The target is an EfeO-type cupredoxin-like domain-containing protein from Acidimicrobiales, possibly just one domain of it.

Target sequence: MNHLQKPASMTEHRVTRRRALRLGAGAVVAAALAACGDNASTDGATAETEEPVEEFTIVAENLRWDVDRIVVPAGVEVTATIENRDRGVPHNLHIQSPDDPKTELEDGVVTQTLTFSIAEPGEYEYVCDAHLFMSGTIVAV

Starting minibinder sequence: SSEAKKRELAEKIEEIIREIAKIDPELGREAAESFRNLRRFVEAPGKKDEEKIRQLKIFLAHMRKEYAKAKAEAAAQ

Co-folded model of the target and the binder:
């Protein structure tokens, strides 16, 4: 019996959902008749689908990034961990933001870190300098 | 012409990805996925043809290395 997936390590630090109660529906009428299918795809009243992170890991493998979009807080120090899993292939992370933060090109297999901050909210491309088609977007919010 | 060169390089890449896939189907699928990103870059407006051609050459050289490694590993099995 081969298992193609390992059980994920369950951490007790699952983020508890802090939902605001929607008590404006004292007119329960909405609940009685339509009931509550409307809360399914949104957490509380927020439309945000991605939370900003102050730390992230990005993987370069087979000449691609494992993610294409990362949301970070503007004006906050962020730490990136870059895992180059392409043995003998140079990769780096170079963020197209004003301070021009980047790691050196290093042949895999290697892990690098990059500490950076982006002062102004906006969208900033990141690339591998050796492989410009390896790109994604950092969104500073 | 730049268009002819881009087409020639892309065809060579497609061919070698097919050869890789005969030896190592998983590696071939990952190479094809990465090549789709490269095609998107090459087809995007606003990039110079010289840069697109450079990236195609880099990718082809990488695929040739991967092919050689895959062949060597298959022969050692």
């Amino acid at each position: 019996m081969n298992h193609l997936q390992k059980p994920a390590s369950m951490t007790e630090h699952r983020v508890t959902r802090r939902r605001a109660l929607r008590l404006g529906a004292g007119a329960v009428v909405a609940a009685a008749l339509a009931a509550c299918g409307d809360n399914a795809s949104t957490d509380g009243a927020t439309a945000e689908t991605e939370e900003p992170v102050e730390e992230f890991t990005i993987v370069a493998e087979n000449l691609r990034w494992d993610v294409d979009r990362i949301v970070v807080p503007a004006g906050v120090e962020v730490t990136a961990t870059i895992e180059n899993r392409d043995r003998g292939v140079p990769h780096n992370l170079h963020i197209q933001s004003p301070d021009d933060p980047k790691t050196e090109l290093e042949d895999g297999v290697v892990t690098q870190t990059l500490t950076f901050s982006i002062a102004e909210p906006g969208e900033y491309e990141y690339v591998c300098d050796a492989h410009l088609f390896m790109s994604g977007t950092i969104v500073a919010v | 012409s730049s268009e002819a060169k881009k087409r020639e390089l892309a065809e060579k890449i497609e061919e070698i990805i097919r050869e890789i896939a005969k030896i190592d189907p998983e590696l071939g699928r990952e190479a094809a996925e990465s090549f789709r990103n490269l095609r998107r870059f090459v087809e995007a407006p606003g990039k110079k043809d010289e840069e697109k051609i450079r990236q195609l050459k880099i990718f082809l050289a990488h695929m040739r290395k991967e092919y050689a490694k895959a062949k060597a590993e298959a022969a050692a099995q």

All structures and binding outcomes described here were computed rather than measured.

## Mutant 1

L38I + F59Y + H62M changed three contact residues of the binder. Leu38, on helix 2, lay against the target's Phe133. On helix 3, Phe59 touched the target's Leu63 and Phe133, and His62 touched its Leu63. As a result of these swaps, predicted affinity fell sharply. No reliable complex emerged. The nonpolar patch may be sensitive to side-chain shape, though no single swap could be blamed.

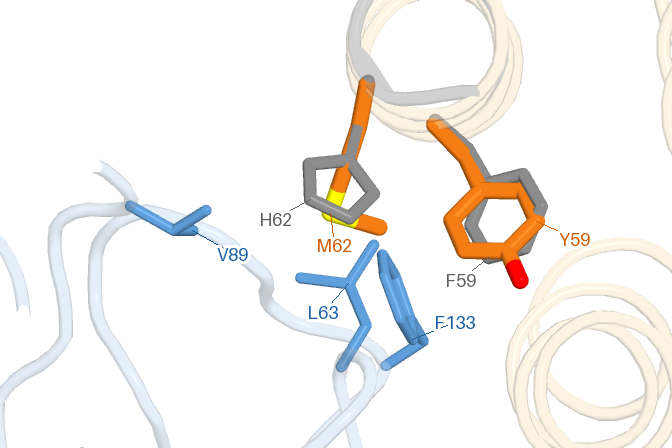
H62M and F59Y overlaid on the parent's pose near Leu63, Val89 and Phe133, with old side chains in gray, new ones in orange and target residues in blue. Only one of the repeated predictions is pictured each time, with dashes for its possible hydrogen bonds; some don't hold up in repeat predictions, and the text doesn't count them.

## Mutant 2

In E33W + I58H, the binder gave up Glu33, which lay along the target's Arg64 in a salt bridge, and Ile58, which grazed its Ala130 and His131. With the parent sequence as the baseline, the pair greatly lowered predicted affinity. The mutant found no convincing placement. Tryptophan may have been too bulky, or histidine too polar for its surroundings.

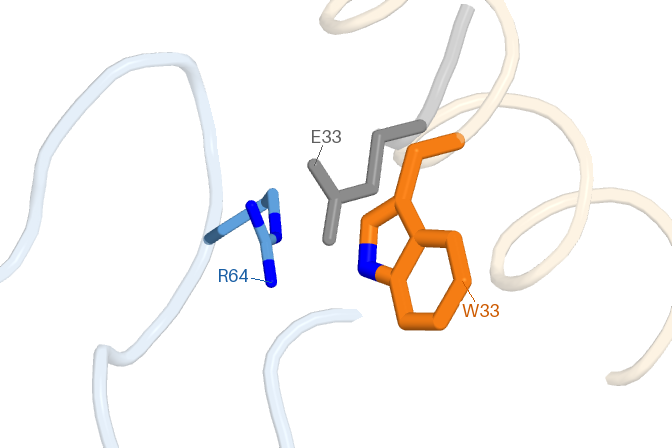
E33W beside the target's Arg64.

## Mutant 3

E30T + Q55M + H62V altered both contact helices. The binder's Glu30 had hydrogen-bonded to the target's Asn62, and its His62 had touched Leu63. Its Gln55 had nestled against the target's His131, Leu132 and Phe133, hydrogen-bonding to the Leu132 backbone. Relative to the parent sequence, this was predicted to be a much poorer binder. Its position was uncertain. Methionine has roughly glutamine's length but lacks its amide, so losing that backbone bond was one plausible cause.

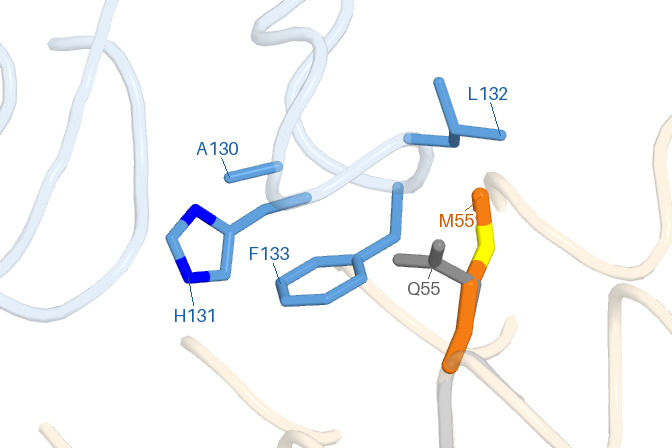
Q55M overlaid on the parent's pose, with the target's Ala130 through Phe133.

## Mutant 4

L27D + F59Y replaced the binder's Leu27, which only brushed the target's Asn62, and Phe59, its contact with Leu63 and Phe133. Computed affinity dropped steeply as a result. No dependable pose was found. Both mutants carrying Tyr59 had now fared badly, hinting that a hydroxyl suited this greasy spot poorly, but the swap was never tested alone.

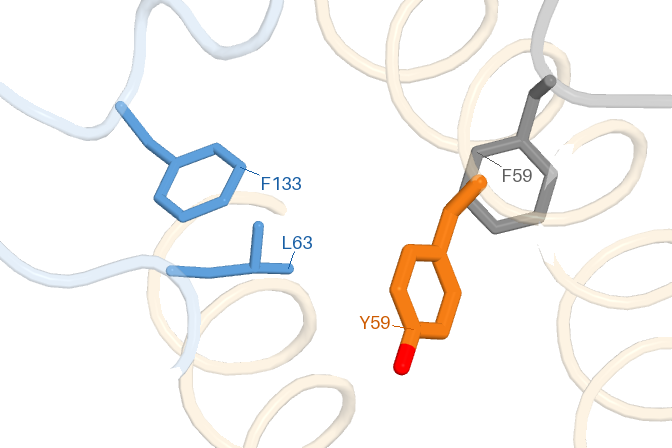
F59Y with the target's Leu63 and Phe133.

## Mutant 5

E30D + L38E + Q55F changed the binder residues that met the target's Asn62, Phe133 and His131–Phe133 loop, respectively. Against the parent baseline, the swaps lowered predicted affinity. The binder docked differently: Asp30 skimmed the target's Arg18, Glu38 hydrogen-bonded to His131, and Phe55 lay on Asp86 and Val89. A charge facing Phe133 and the loss of the glutamine amide could each have disfavored the original arrangement.

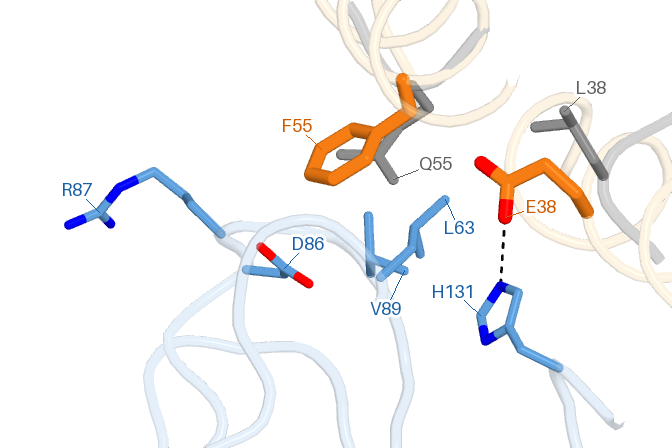
Q55F and L38E, with the parent overlaid on the new pose, near the target's Leu63, Asp86, Val89 and His131.

## Mutant 6

E11R + E66G + K69E involved binder positions with no lasting target contact, one on helix 1 and two on helix 3. The mutant was predicted to bind better than the parent sequence, and it became the new parent. The pose shifted, yet none of the new residues engaged the target steadily, so the contacts did not explain the gain.

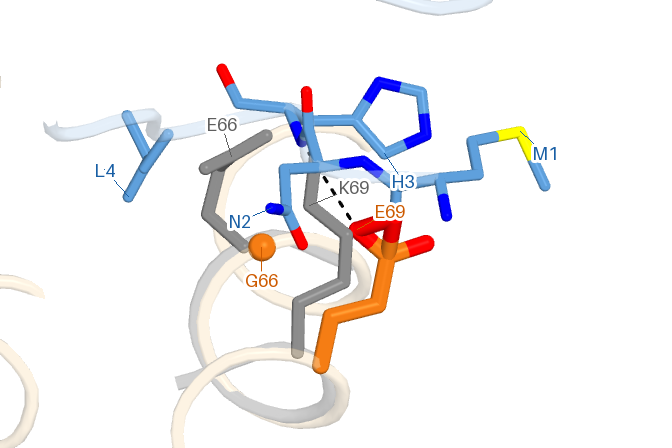
K69E and E66G, with the parent overlaid on the new pose, and the target's Met1 through Leu4.

## Mutant 7

S34A removed a hydroxyl from helix 2. In the parent, the binder's Ser34 hydrogen-bonded to the backbone of the target's Asn62 and Leu63 and sat against Leu63 and Arg64. As a result of the swap, predicted affinity rose, and Ala34 was carried forward.

Alanine kept the packing against Leu63 and Arg64, while the binder's His62 gained a hydrogen bond to the target's His131. Serine's bonds had probably done little to repay the cost of taking a hydroxyl out of water. Alanine also favors a helix, and it is small enough for a close approach.

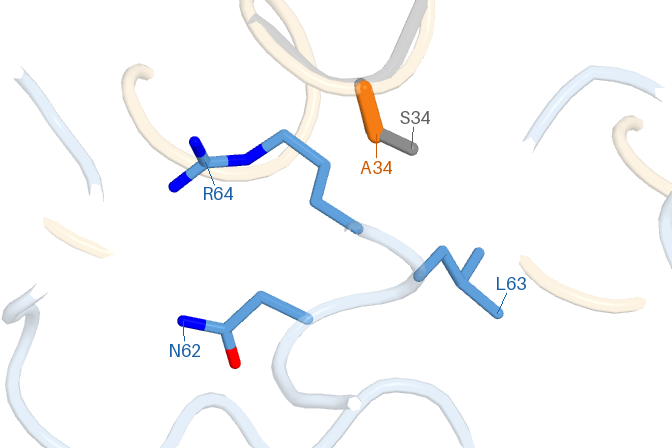
S34A, with the parent overlaid on the new pose, against the target's Asn62, Leu63 and Arg64.

## Mutant 8

L38Q + Q55W + M63F replaced the binder's Leu38, which leaned on the target's Phe133, Gln55, which held the Leu132 backbone, and Met63, which grazed the target's Leu63. Compared with the parent sequence, modelled affinity was lower. In a different docking mode, Gln38 just reached Leu63, Trp55 covered Leu63, Asp86 and Val89, and Phe63 took up Phe133. As in mutant 5, a polar residue at 38 combined with an aromatic at 55 seemed ill suited to the original site.

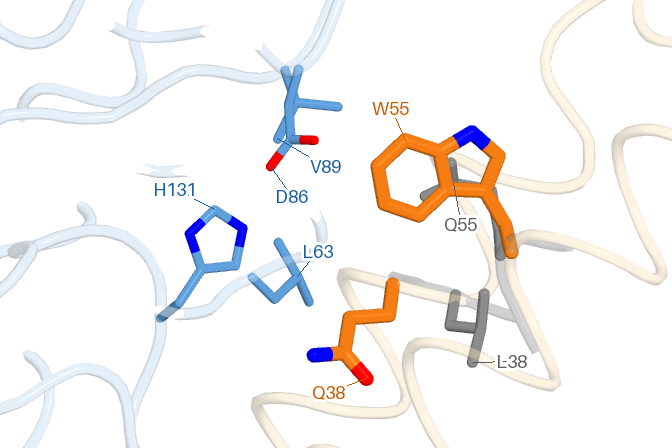
Q55W and L38Q, with the parent overlaid on the new pose, near the target's Leu63, Asp86, Val89 and His131.

## Mutant 9

E33D + A34W changed neighbors on the binder's helix 2. Both had touched the target's Arg64, and Ala34 had also touched Leu63. The pair made for a far poorer predicted binder than the parent sequence. The binder settled in another pose, with Asp33 making no stable contact and Trp34 on the target's His131 and Leu132. Most likely an indole could not fit where a methyl group had been, although the shorter acid may have contributed.

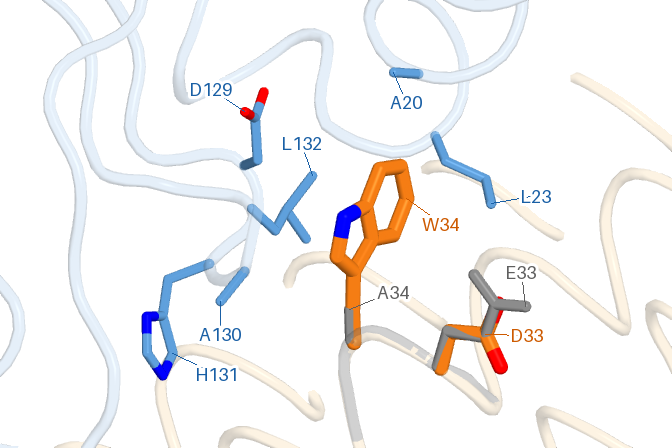
A34W and E33D, with the parent overlaid on the new pose, near the target's Asp129 through Leu132.

## Mutant 10

L27N + K47E swapped a helix 2 residue and a loop residue of the binder, neither in regular contact with the parent's target site. Predicted affinity decreased markedly. The new residues made no steady contacts either, but the pose moved. The binder's Glu30 lost its packing on the target's Asn62 and its salt bridge to Arg64, and His62 left the target's Val89. The effect appeared indirect, and its source was unclear.

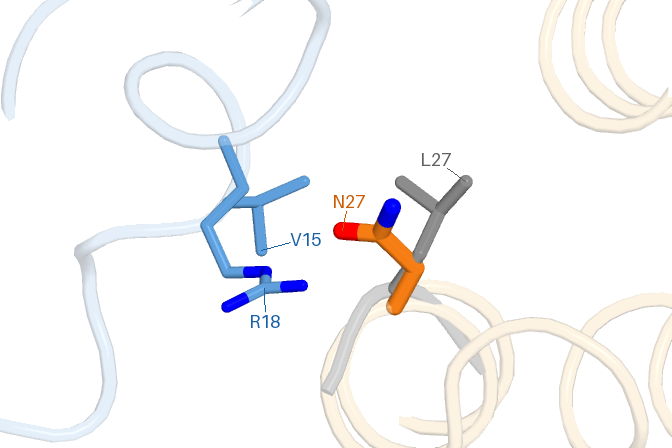
L27N, with the parent overlaid on the new pose, and the target's Val15 and Arg18.

## Mutant 11

E33L + E51D replaced the binder's Glu33, which by now lay against the target's Arg64 without a salt bridge, and Glu51, which touched Leu132. With the parent sequence as the baseline, the swaps raised predicted affinity, and both were kept.

Leu33 still rested on Arg64, whereas Asp51 made no lasting contact. Arginine has a nonpolar stem as well as a charged tip. With the binder's Glu30 pairing with the tip, leucine may have covered the stem better than a second acid did, though the two swaps were not separated.

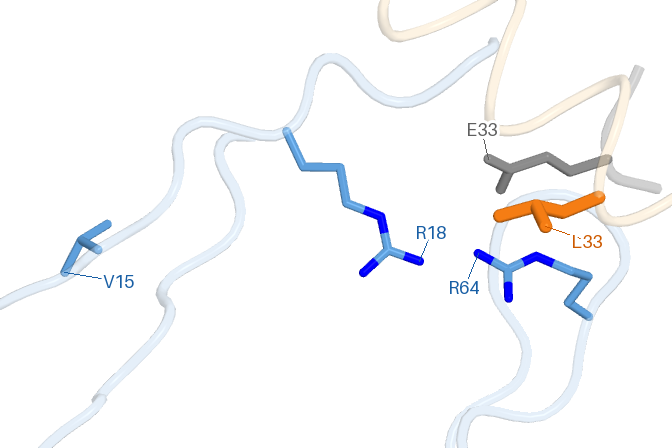
E33L with the target's Arg64, Val15 and Arg18.

## Mutant 12

E30R + L33E + E69S changed the binder's Glu30, which touched the target's Asn62 and paired with Arg64, Leu33, which also lay on Arg64, and the noncontacting Glu69. Relative to the parent sequence, the mutant was expected to bind far more weakly. It yielded no trustworthy complex. Glu33 had been workable in earlier parents, so suspicion fell mainly on Arg30, which put a positive charge opposite the target's arginine.

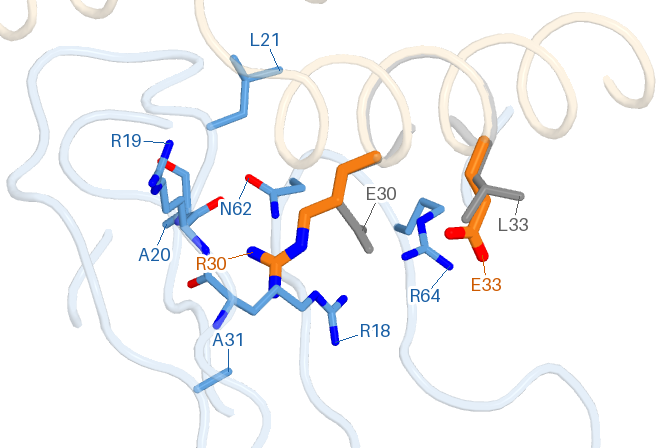
E30R and L33E overlaid on the parent's pose, near the target's Asn62 and Arg64.

## Mutant 13

Q55I + A70E altered helix 3, where the binder's Gln55 held the target's His131–Phe133 loop and Ala70 had no regular partner. As a result, predicted affinity decreased. The binder took up a different position, with Ile55 on the target's Pro90 and Glu70 on Phe133. Isoleucine cannot make the side-chain hydrogen bond to Leu132, which may have helped fix the binder's orientation.

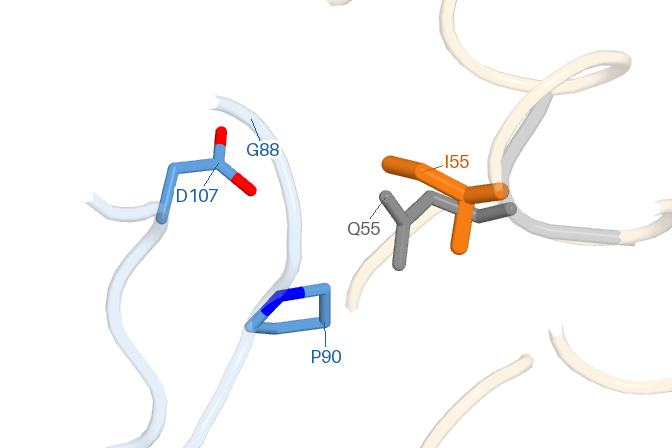
Q55I, with the parent overlaid on the new pose, near the target's Gly88, Pro90 and Asp107.

## Mutant 14

E69K restored the binder's original lysine at a position without steady target contact. The swap kept predicted affinity at about the parent's level, and the parent was retained. Lys69 found no partner. The pose shifted, and the binder's His62 lost its contact with the target's Val89 and its hydrogen bond to His131. Neither those interactions nor the charge at 69 seemed essential in this background.

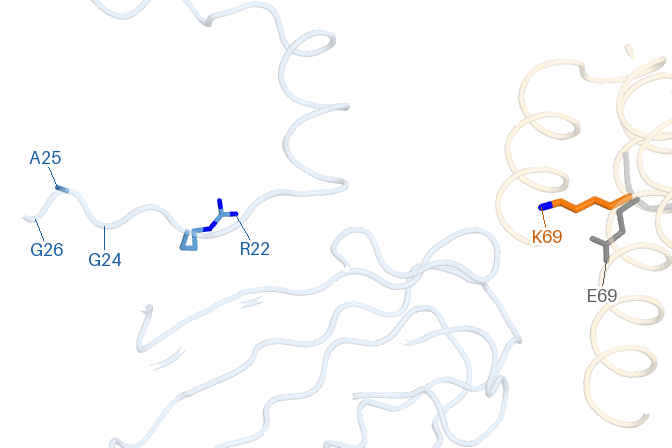
E69K with the target's Arg22, Gly24, Ala25 and Gly26.

## Mutant 15

E26G + L27V shortened two side chains on the binder's helix 2, neither of which engaged the target consistently. The mutant was predicted to be roughly equivalent to the parent sequence and was not adopted. Both positions stayed clear of lasting contact, which probably explained the tolerance. A shift in pose again took the binder's His62 away from the target's Val89 and broke its bond to His131.

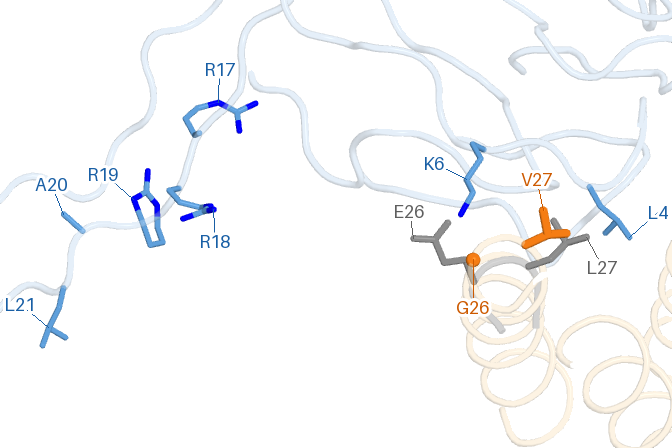
L27V and E26G with the target's Arg17 through Leu21.

## Mutant 16

L27A trimmed the binder's noncontacting Leu27 on its own. Computed affinity held, and the parent stayed in place. Ala27 made no steady contact, and the binder's His62 shed the same interactions as the pose shifted. The leucine's bulk thus appeared dispensable. Aspartate and asparagine here had accompanied large predicted losses, but always alongside another swap.

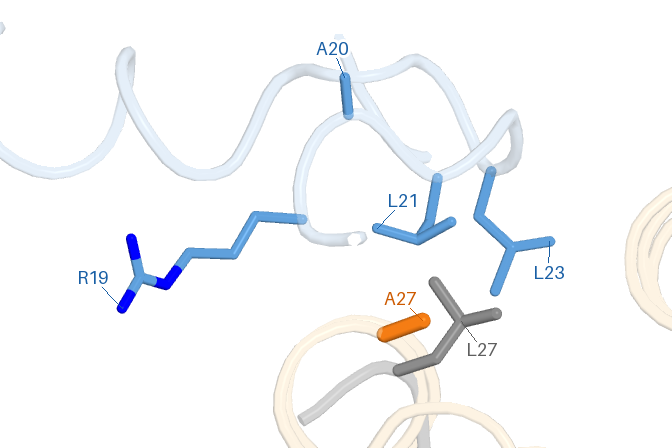
L27A with the target's Arg19, Ala20, Leu21 and Leu23.

## Mutant 17

A34S + K65R + E73M returned serine to the binder position where alanine sat against the target's Leu63 and Arg64, and changed two noncontacting residues on helix 3. Against the parent baseline, predicted affinity went down. The binder docked differently, with Ser34 on the target's Ala130 and neither Arg65 nor Met73 engaged. This agreed with the preference for alanine seen in mutant 7, although the other swaps could have played a part.

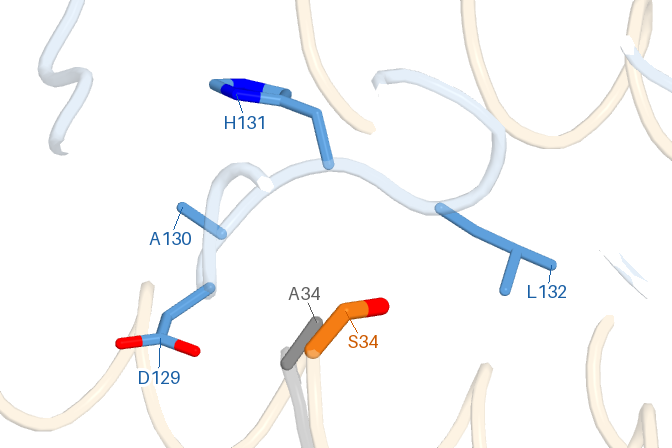
A34S, with the parent overlaid on the new pose, near the target's Asp129 through Leu132.

## Mutant 18

L27Y + L33A + E73R replaced the binder's Leu33, which lay on the target's Arg64, along with two residues lacking stable contacts. The mutant was modelled as a much poorer binder than the parent sequence. No pose could be assigned with confidence. Alanine may have been too short to cover the arginine's stem, or tyrosine too large at 27.

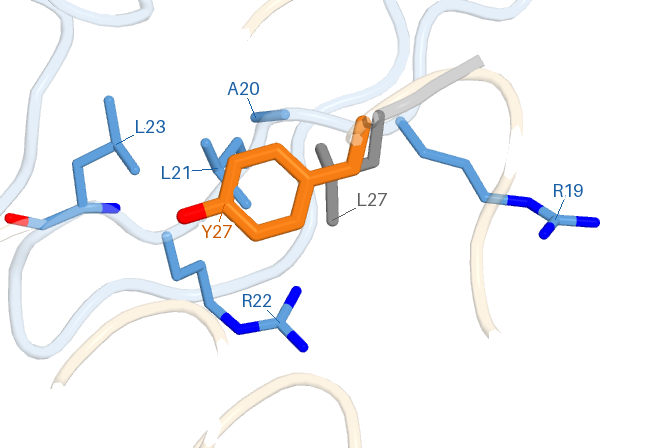
L27Y overlaid on the parent's pose, with the target's Arg19 through Leu23.

## Mutant 19

D24W + E26Y + Q55Y introduced aromatics at two noncontacting binder positions, one in a loop and one on helix 2, and at Gln55, the partner of the target's His131–Phe133 loop. As a result, predicted affinity fell a long way. The model gave no credible placement. Every mutant replacing Gln55 had lost ground, which pointed to that glutamine, although each also carried other swaps.

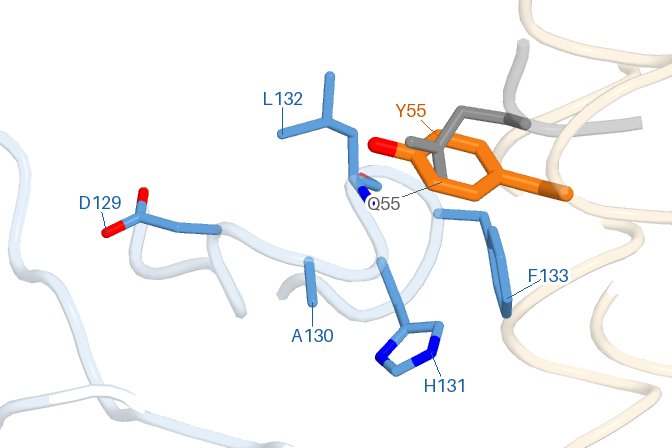
Q55Y overlaid on the parent's pose, with the target's Asp129 through Phe133.

## What the target wants

The best design was mutant 11, carrying E11R + E33L + S34A + E51D + E66G + K69E. It was predicted to bind far better than the starting design, with a confidently modelled interface.

Final sequence: SSEAKKRELARKIEEIIREIAKIDPELGREAALAFRNLRRFVEAPGKKDEDKIRQLKIFLAHMRKGYAEAKAEAAAQ

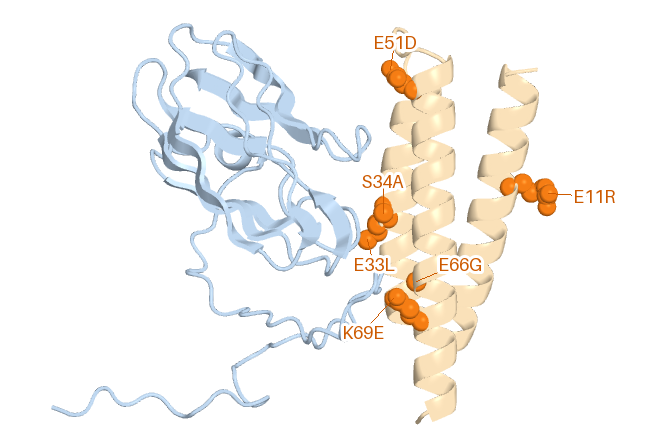
The final complex, with the target in pale blue, the binder in pale orange and side chains differing from the start as orange spheres.

The predictions favored a mostly nonpolar face on helices 2 and 3, set against two target loops. The binder's Leu38, Phe41 and Phe59 surrounded the target's Phe133, with Phe41 also reaching Leu132 and Phe59 reaching Leu63. Phe41 was never varied. Gln55 supplied an amide to bond with the Leu132 backbone. The binder's His62 lay on the target's Leu63, while its further contacts with Val89 and His131 appeared optional.

At the target's Asn62–Arg64 loop, the favored arrangement was glutamate at binder position 30 to pair with Arg64, leucine at 33 to lie along it, and a small nonpolar residue at 34. Alanine at 34 was the only gain traced to a single swap.

The predictions argued against bulk at 34, a positive charge at 30, polar side chains at 38, tyrosine at 59 and hydrophobic or aromatic replacements for Gln55. All of those warnings came from combined swaps, so they remain inferences about which residue was responsible.